The target was a cyclic nucleotide-binding domain-containing protein from Gammaproteobacteria.

Target sequence: MDEQRIDLLMQVPVFGAIRKDIIARLVEKAPLIQVQQGDYLFHEGDKGTSMYIIESGRMSVIKHWDGDKYLLKQLSQGDCIGEMALFDFFPRSASIISTEKTELIEITAEDLLNIYHRDLEQFTLLQMNLGREVTRRLRNADERLFEKRMQTSIDGDEVSFHPYIEIKEIQH

Starting minibinder: MSERAKRIVTAFIIIAGGMAEDLKTYLKGDEEKIQKVKDHLDDAIEYVRENDNNEILIEKLKEARKIFED

Predicted complex (target, then binder):
Amino acid sequence: MDEQRIDLLMQVPVFGAIRKDIIARLVEKAPLIQVQQGDYLFHEGDKGTSMYIIESGRMSVIKHWDGDKYLLKQLSQGDCIGEMALFDFFPRSASIISTEKTELIEITAEDLLNIYHRDLEQFTLLQMNLGREVTRRLRNADERLFEKRMQTSIDGDEVSFHPYIEIKEIQH
Amino acid sequence: MSERAKRIVTAFIIIAGGMAEDLKTYLKGDEEKIQKVKDHLDDAIEYVRENDNNEILIEKLKEARKIFED
Repeated sequence: MDEQRIDLLMQVPVFGAIRKDIIARLVEKAPLIQVQQGDYLFHEGDKGTSMYIIESGRMSVIKHWDGDKYLLKQLSQGDCIGEMALFDFFPRSASIISTEKTELIEITAEDLLNIYHRDLEQFTLLQMNLGREVTRRLRNADERLFEKRMQTSIDGDEVSFHPYIEIKEIQH
Repeated sequence: MSERAKRIVTAFIIIAGGMAEDLKTYLKGDEEKIQKVKDHLDDAIEYVRENDNNEILIEKLKEARKIFED
């Protein structure tokens, strides 16, 4: 059980070149997070303190624009969620909803800081990996791209995102 | 507790990721968030001093701190 979670995390880009024993320590105290189909992990604008890795299941990334919900992408096993919220000043940039029962591994800032005392070199490498991911997001500005696409739709005929239909309504 | 850890981890991500200049550019004109970054870097310096007084880490944190003073 923990071995499968460890093996999954070893394949996640944020944990690139991170030793198995360090990953095992993160998994050791990680709470089991379950999100039922149709439920949200968190909402756009929420203040977050954790990042998550999908262990099983499927989720959708949703943004709101002018009263409507838009699907940005779908996530599945091994995908990383919410690393921007490790920063104190970045609220959740999108809502995350389960499209089937989903299990996640939660990693908090405290979990990451505990690595400092165990192995400073591994801590530093992990922070480098996280910084690389956050920098990429800052430069790509997923929010700016979404708003630009929406402004293009308003001013023209281009539609770059699919409207979201709530899964609970579809199944009933 | 998780809030202190978040502030310290934020500072370490900034220096290890080499992202101080990119973050300054992103935050340009947002004095409240710029002040938060400065405070987080100061908290991380204190944390390092309390734990192992690693001079290399302290210097890296101070270098990043200076970037946000300009």

Every structure and every effect on binding reported here was computed rather than measured.

## Design 1: D22E

Binder D22, in helix 2, formed a salt bridge with target R139. With D22E, predicted binding stayed put, and the starting sequence remained the working design. Glutamate made the same salt bridge, which suggested that the flexible arginine could meet an acid of either length.

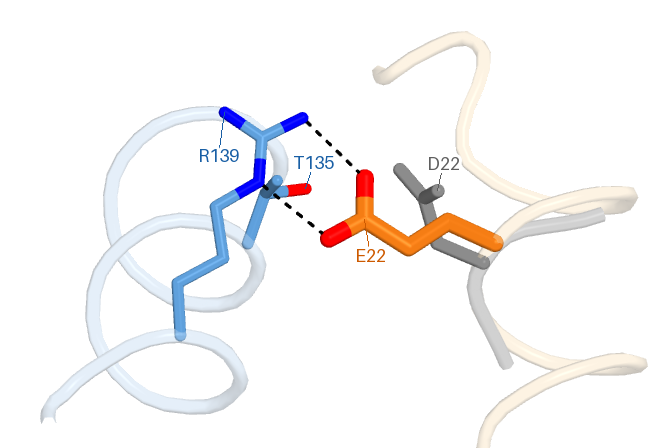
D22E beside target T135 and R139, with the old side chain gray, the new one orange and target residues blue. Throughout, dashed lines are the polar contacts of just the one model drawn; the text follows the consensus of the predictions, so the two can differ.

## Design 2: V9W+Y47S

Binder V9, in helix 1, sat against target A109, L112 and L113. Binder Y47, in helix 3, lay on target L113 and Y116 and hydrogen-bonded to H117. The variant was predicted to be a far worse binder than the working design and was dropped. It could not be placed reliably on the target. Tryptophan may have been too large for the valine's site, serine too small to replace the ring, or both.

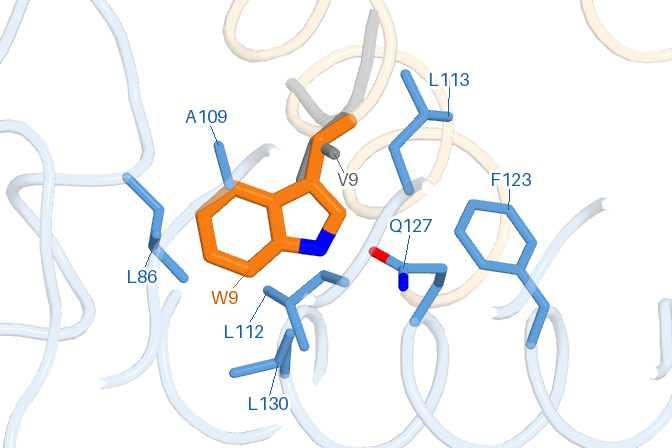
V9W overlaid on the earlier pose, near target A109, L112, L113 and F123.

## Design 3: L23P

Binder L23, in helix 2, rested against target F89. L23P brought a large loss in predicted affinity and was discarded. Proline made no consistent contact, and binder K33 also lost F89, although binder K6 gained a salt bridge to target D88. Lacking a backbone NH, proline probably distorted the helix besides removing a hydrophobic contact.

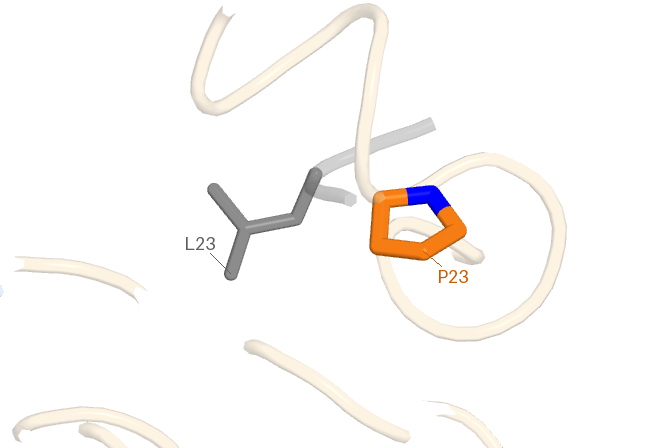
L23P, with the old binder overlaid on the new pose and no target residue near enough to draw.

## Design 4: T10S

Binder T10, in helix 1, hydrogen-bonded to the backbone of target L86 and touched F87 and F89. With T10S, predicted binding went up, and this became the working design. Serine retained only the F87 contact, so the contacts did not explain the gain. Removing threonine's methyl may have eased crowding against the target loop, and serine is also somewhat better suited to a helix.

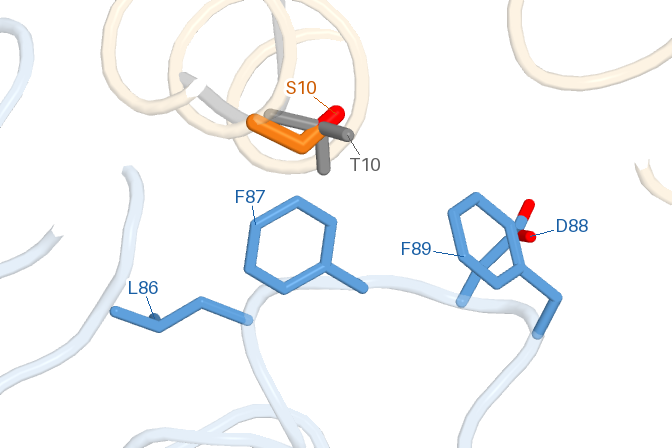
T10S beside target L86, F87, D88 and F89.

## Design 5: I13Y+Y47I

Binder I13, in helix 1, nestled among target L86, F87, Q127 and L130, while binder Y47 met target L113, Y116 and H117. The variant was modelled as a much weaker binder and was not kept. Y13 held the old contacts and reached target V134, but I47 had no lasting partner, and binder K6 lost its hydrogen bonds to the backbone of target G48 and A85. The bulkier Y13 may have shifted helix 1, though losing the ring at 47 could equally have been responsible.

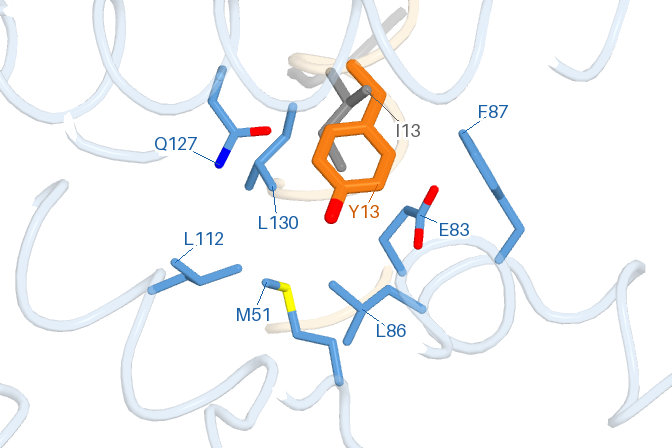
I13Y among target L86, F87, L112, Q127 and L130.

## Design 6: K33M

Binder K33, in helix 3, lay against target F89. K33M gave no real change in predicted affinity, so lysine stayed. Methionine touched the same ring. The contact probably relied on lysine's hydrocarbon stem, which methionine could mimic, more than on its charge.

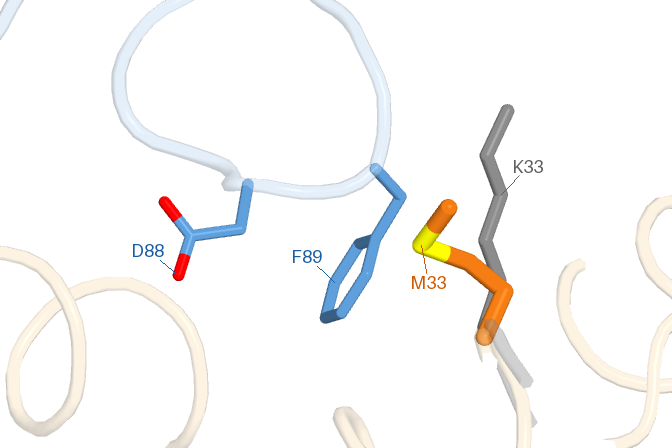
K33M near target D88 and F89.

## Design 7: L27I+Y47W

Binder L27, in helix 2, only grazed target F89, and binder Y47 covered target L113 and Y116 while hydrogen-bonding to H117. With both substitutions, predicted binding held about level, and neither was adopted. I27 brushed target F90 instead. W47 lay against all of tyrosine's partners without the hydrogen bond, suggesting that a broad aromatic face mattered more here than the hydroxyl.

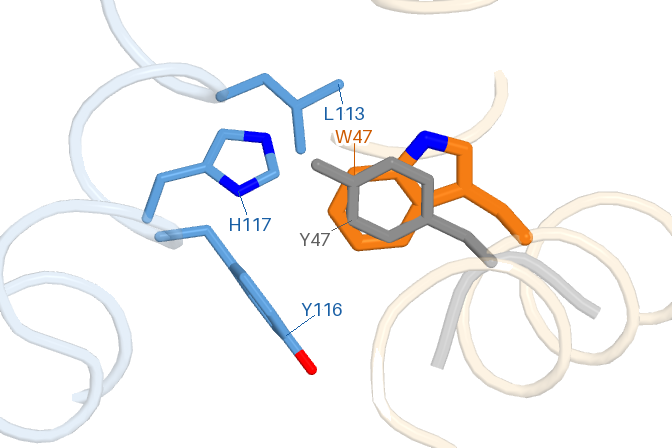
Y47W with target L113, Y116 and H117.

## Design 8: Y47R+V48M

Binder Y47 again started against target L113, Y116 and H117, and its neighbor V48 lightly touched target Y116. The variant was predicted to bind far less well than the working design and was set aside. M48 remained marginal, R47 found no stable contact, and binder D52 no longer lay against target Y116. Arginine seemed a poor match for this largely nonpolar patch. Every design that removed the aromatic ring at 47 fared badly, although each also carried a second substitution.

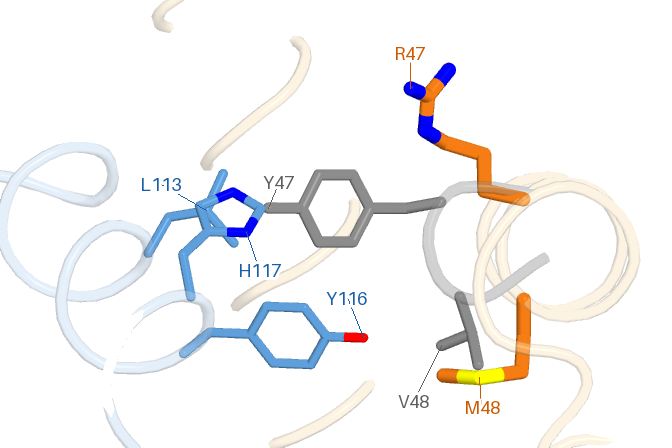
Y47R+V48M near target L113, Y116 and H117.

## Design 9: I8Y

Binder I8, in helix 1, leaned on target L113. I8Y produced a loss in predicted affinity, and isoleucine was retained. Tyrosine still touched L113 and found no new partner, leaving the loss without a clear structural cause. A compact aliphatic side chain may simply have fitted the leucine better than a large ring did.

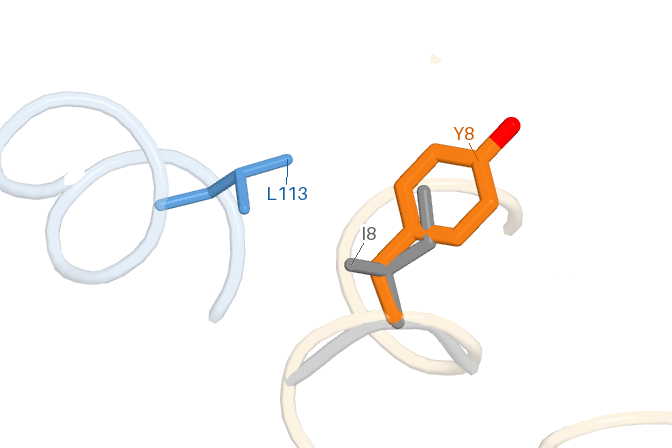
I8Y beside target L113.

## Design 10: K33Y

This design returned to binder K33 and its contact with target F89. With K33Y, predicted binding was essentially unchanged, as was the working design. Tyrosine also met F89, but pairing the rings brought no evident benefit. Together with K33M, this pointed to a permissive position that accepted quite different side chains.

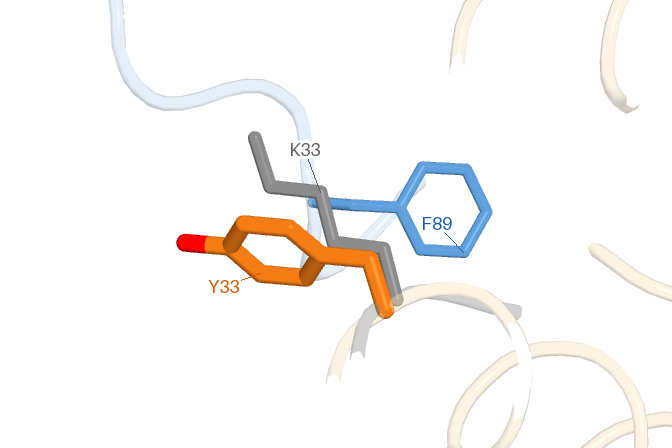
K33Y beside target F89.

## Design 11: S2A

Binder S2, at the start of helix 1, made slight contact with target E110. The S2A variant was computed to be about as good a binder as the working design and was not carried forward. A2 hydrogen-bonded to E110 through its backbone. Such a bond needs no particular side chain, and at an exposed helix end it probably added little.

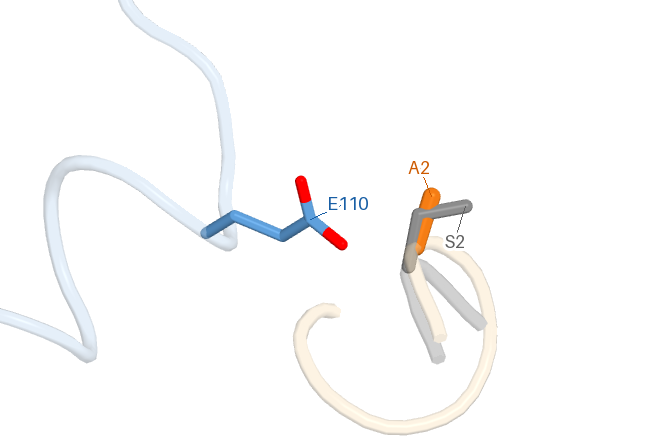
S2A next to target E110.

## Design 12: M1K+V9N

Binder M1, at the N-terminus, had no persistent contact, while binder V9 sat against target A109, L112 and L113. The pair left predicted affinity about the same and was not kept. K1 skimmed target E110, and N9 hydrogen-bonded to target Q127 and the backbone of A109. Those bonds may have compensated for the lost hydrophobic contacts. Set beside the design containing V9W, this hinted that size mattered more than polarity at position 9.

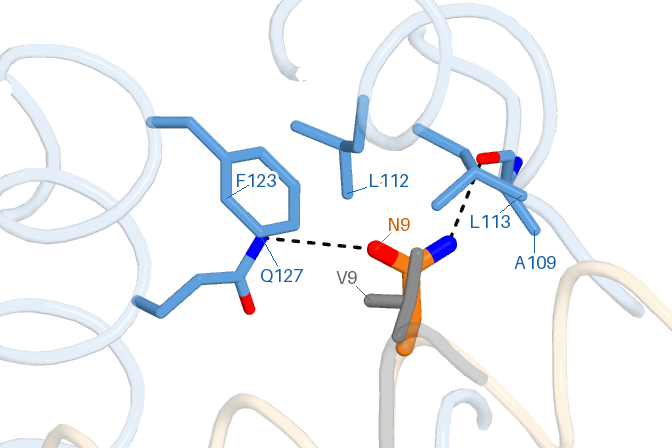
V9N among target A109, L112, L113, F123 and Q127.

## Design 13: D52W

Binder D52, in helix 3, both touched and hydrogen-bonded to target Y116. With D52W, predicted binding fell sharply, and the substitution was rejected. The model gave no trustworthy arrangement of the complex, so no new contacts could be read. Replacing a small hydrogen-bond acceptor with a bulky indole probably cost that bond and may have crowded Y116, which binder F12, Y47 and L57 already surrounded.

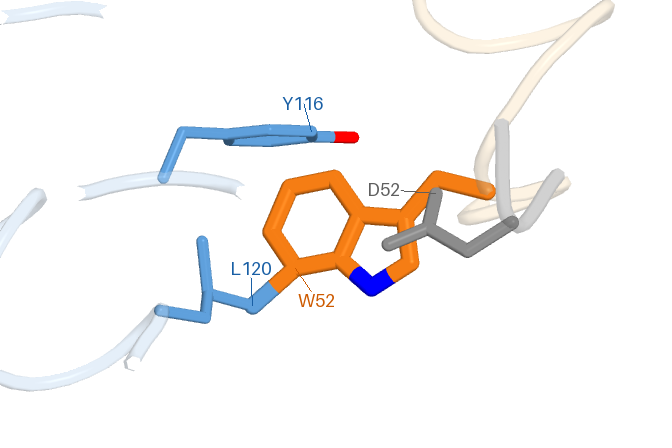
D52W near target Y116 and L120.

## Design 14: M1S+K6Q

Binder M1 had no regular partner. Binder K6, in helix 1, hydrogen-bonded to the backbone of target G48 and A85 and lay along L86, F87 and D88. The variant was predicted to be a better binder and became the working design, with T10S still in place. Q6 kept the A85 bond and the L86 and D88 contacts. S1 brushed target E110, and the backbone of binder S2 gained a hydrogen bond to it. A neutral amide may have been easier to bury than a charged amine, or the helix end may have seated better, but neither substitution was tried alone.

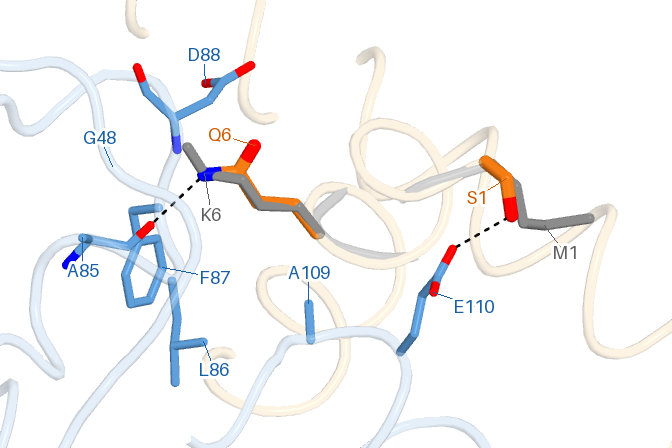
M1S+K6Q with target G48, A85, L86, F87, D88 and E110.

## Design 15: I8V+D22E

Binder I8 rested on target L113, and binder D22 paired with target R139. The combination showed no appreciable change in predicted affinity and was left behind. V8 only just reached L113, while E22 kept the salt bridge and also lay along the arginine. Since D22E alone had been neutral, position 8 apparently tolerated a smaller side chain better than the larger tyrosine.

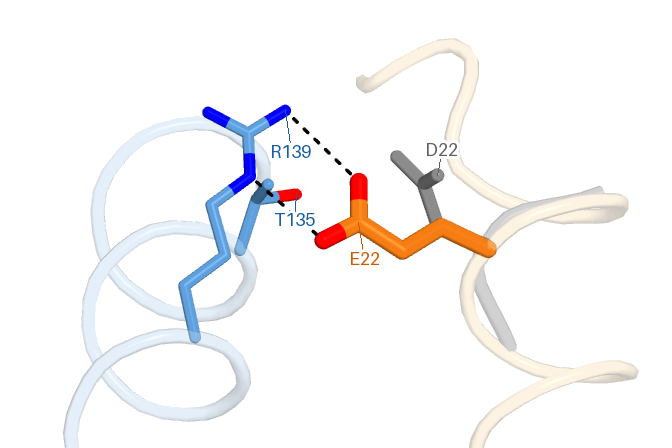
D22E near target T135 and R139.

## Design 16: H40K+N54D

Binder H40, in helix 3, hydrogen-bonded to target D88 and touched F89, while binder N54, in a loop, was in faint contact with target L120. With these substitutions, predicted binding dropped steeply, and both were discarded. K40 formed a salt bridge with D88 and still met F89, and D54 stayed at the edge of L120, so the contacts offered little explanation. Histidine may have fitted the target loop better, or the new charge at 54 may have been unfavorable near leucine or other binder acids.

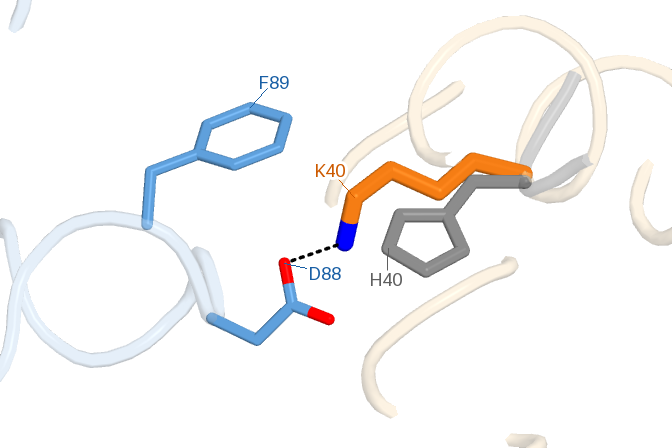
H40K beside target D88 and F89.

## Design 17: F12H

Binder F12, in helix 1, lay against target Y116 and F123. The F12H variant was expected to bind about as well as the working design, which kept phenylalanine. Histidine held F123 but lost Y116, while binder A5 gained contact with target L113. A smaller, more polar ring appeared sufficient here, perhaps helped by such adjustments nearby.

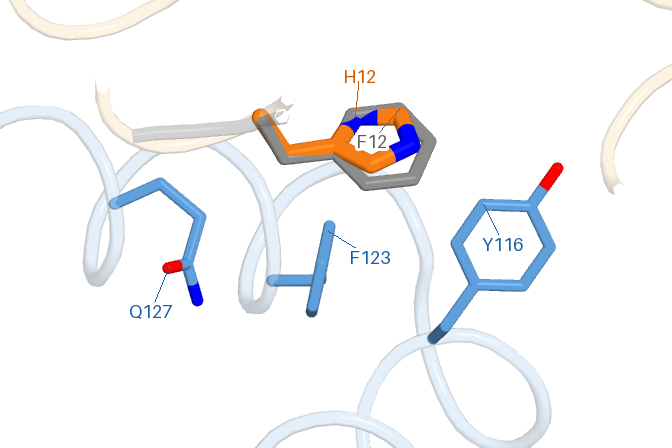
F12H with target Y116, F123 and Q127.

## Design 18: I14M+V37A

Binder I14, in helix 1, touched target F87, and binder V37, in helix 3, touched target F89. The pair made no real difference to predicted affinity and was not adopted. M14 and A37 each kept the same partner, although binder H40 lost its hydrogen bond to target D88. Both positions seemed to allow some variation in nonpolar shape, and that bond appeared dispensable in this setting.

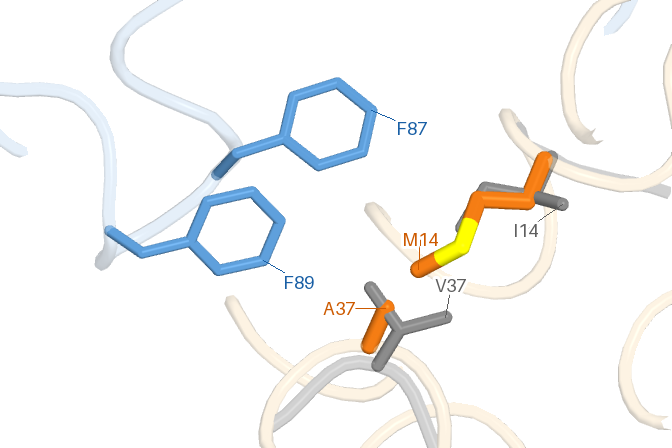
I14M+V37A beside target F87 and F89.

## The final design and what the target favored

The best design overall was design 14, carrying M1S+K6Q+T10S. Its modelled interface was confident, and its predicted binding was far better than that of the starting sequence.

Final minibinder: SSERAQRIVSAFIIIAGGMAEDLKTYLKGDEEKIQKVKDHLDDAIEYVRENDNNEILIEKLKEARKIFED

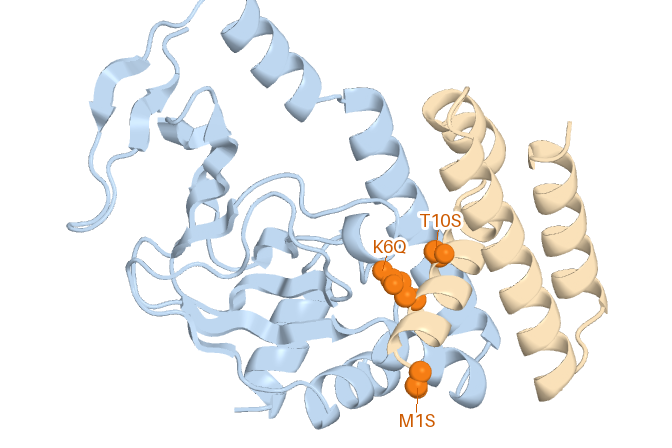
The final complex, with the target pale blue, the binder pale orange and the side chains changed from the start as orange spheres.

The predictions favored a mostly hydrophobic interface with a few polar anchors. Binder helix 1 ran through its center, with V9 against target A109, L112 and L113, F12 against target Y116 and F123, and I13 against target L86, F87, Q127 and L130. Modestly sized side chains suited this helix: isoleucine or valine at 8, valine or asparagine at 9, and serine at 10. Glutamine at 6, bonded to the backbone of target A85, was favored in combination with serine at 1.

On one flank, the target's L113, Y116 and H117 appeared to want tyrosine or tryptophan at binder position 47, with aspartate at 52 hydrogen-bonding to target Y116. On the other, target F87, F89 and F90 were covered by binder I14, M19, L23, Y26, K33, V37 and H40. Positions 14, 33 and 37 tolerated the alternatives tried, and either acid at 22 served target R139.

The predictions argued most directly against proline at 23, tryptophan at 52 and tyrosine at 8. On the less certain evidence of paired substitutions, they also disfavored large aromatics at 9 or 13, a nonaromatic residue at 47, and H40K together with N54D. Added bulk or a new salt bridge was no guarantee of better predicted binding, and both improvements came from designs that made side chains smaller.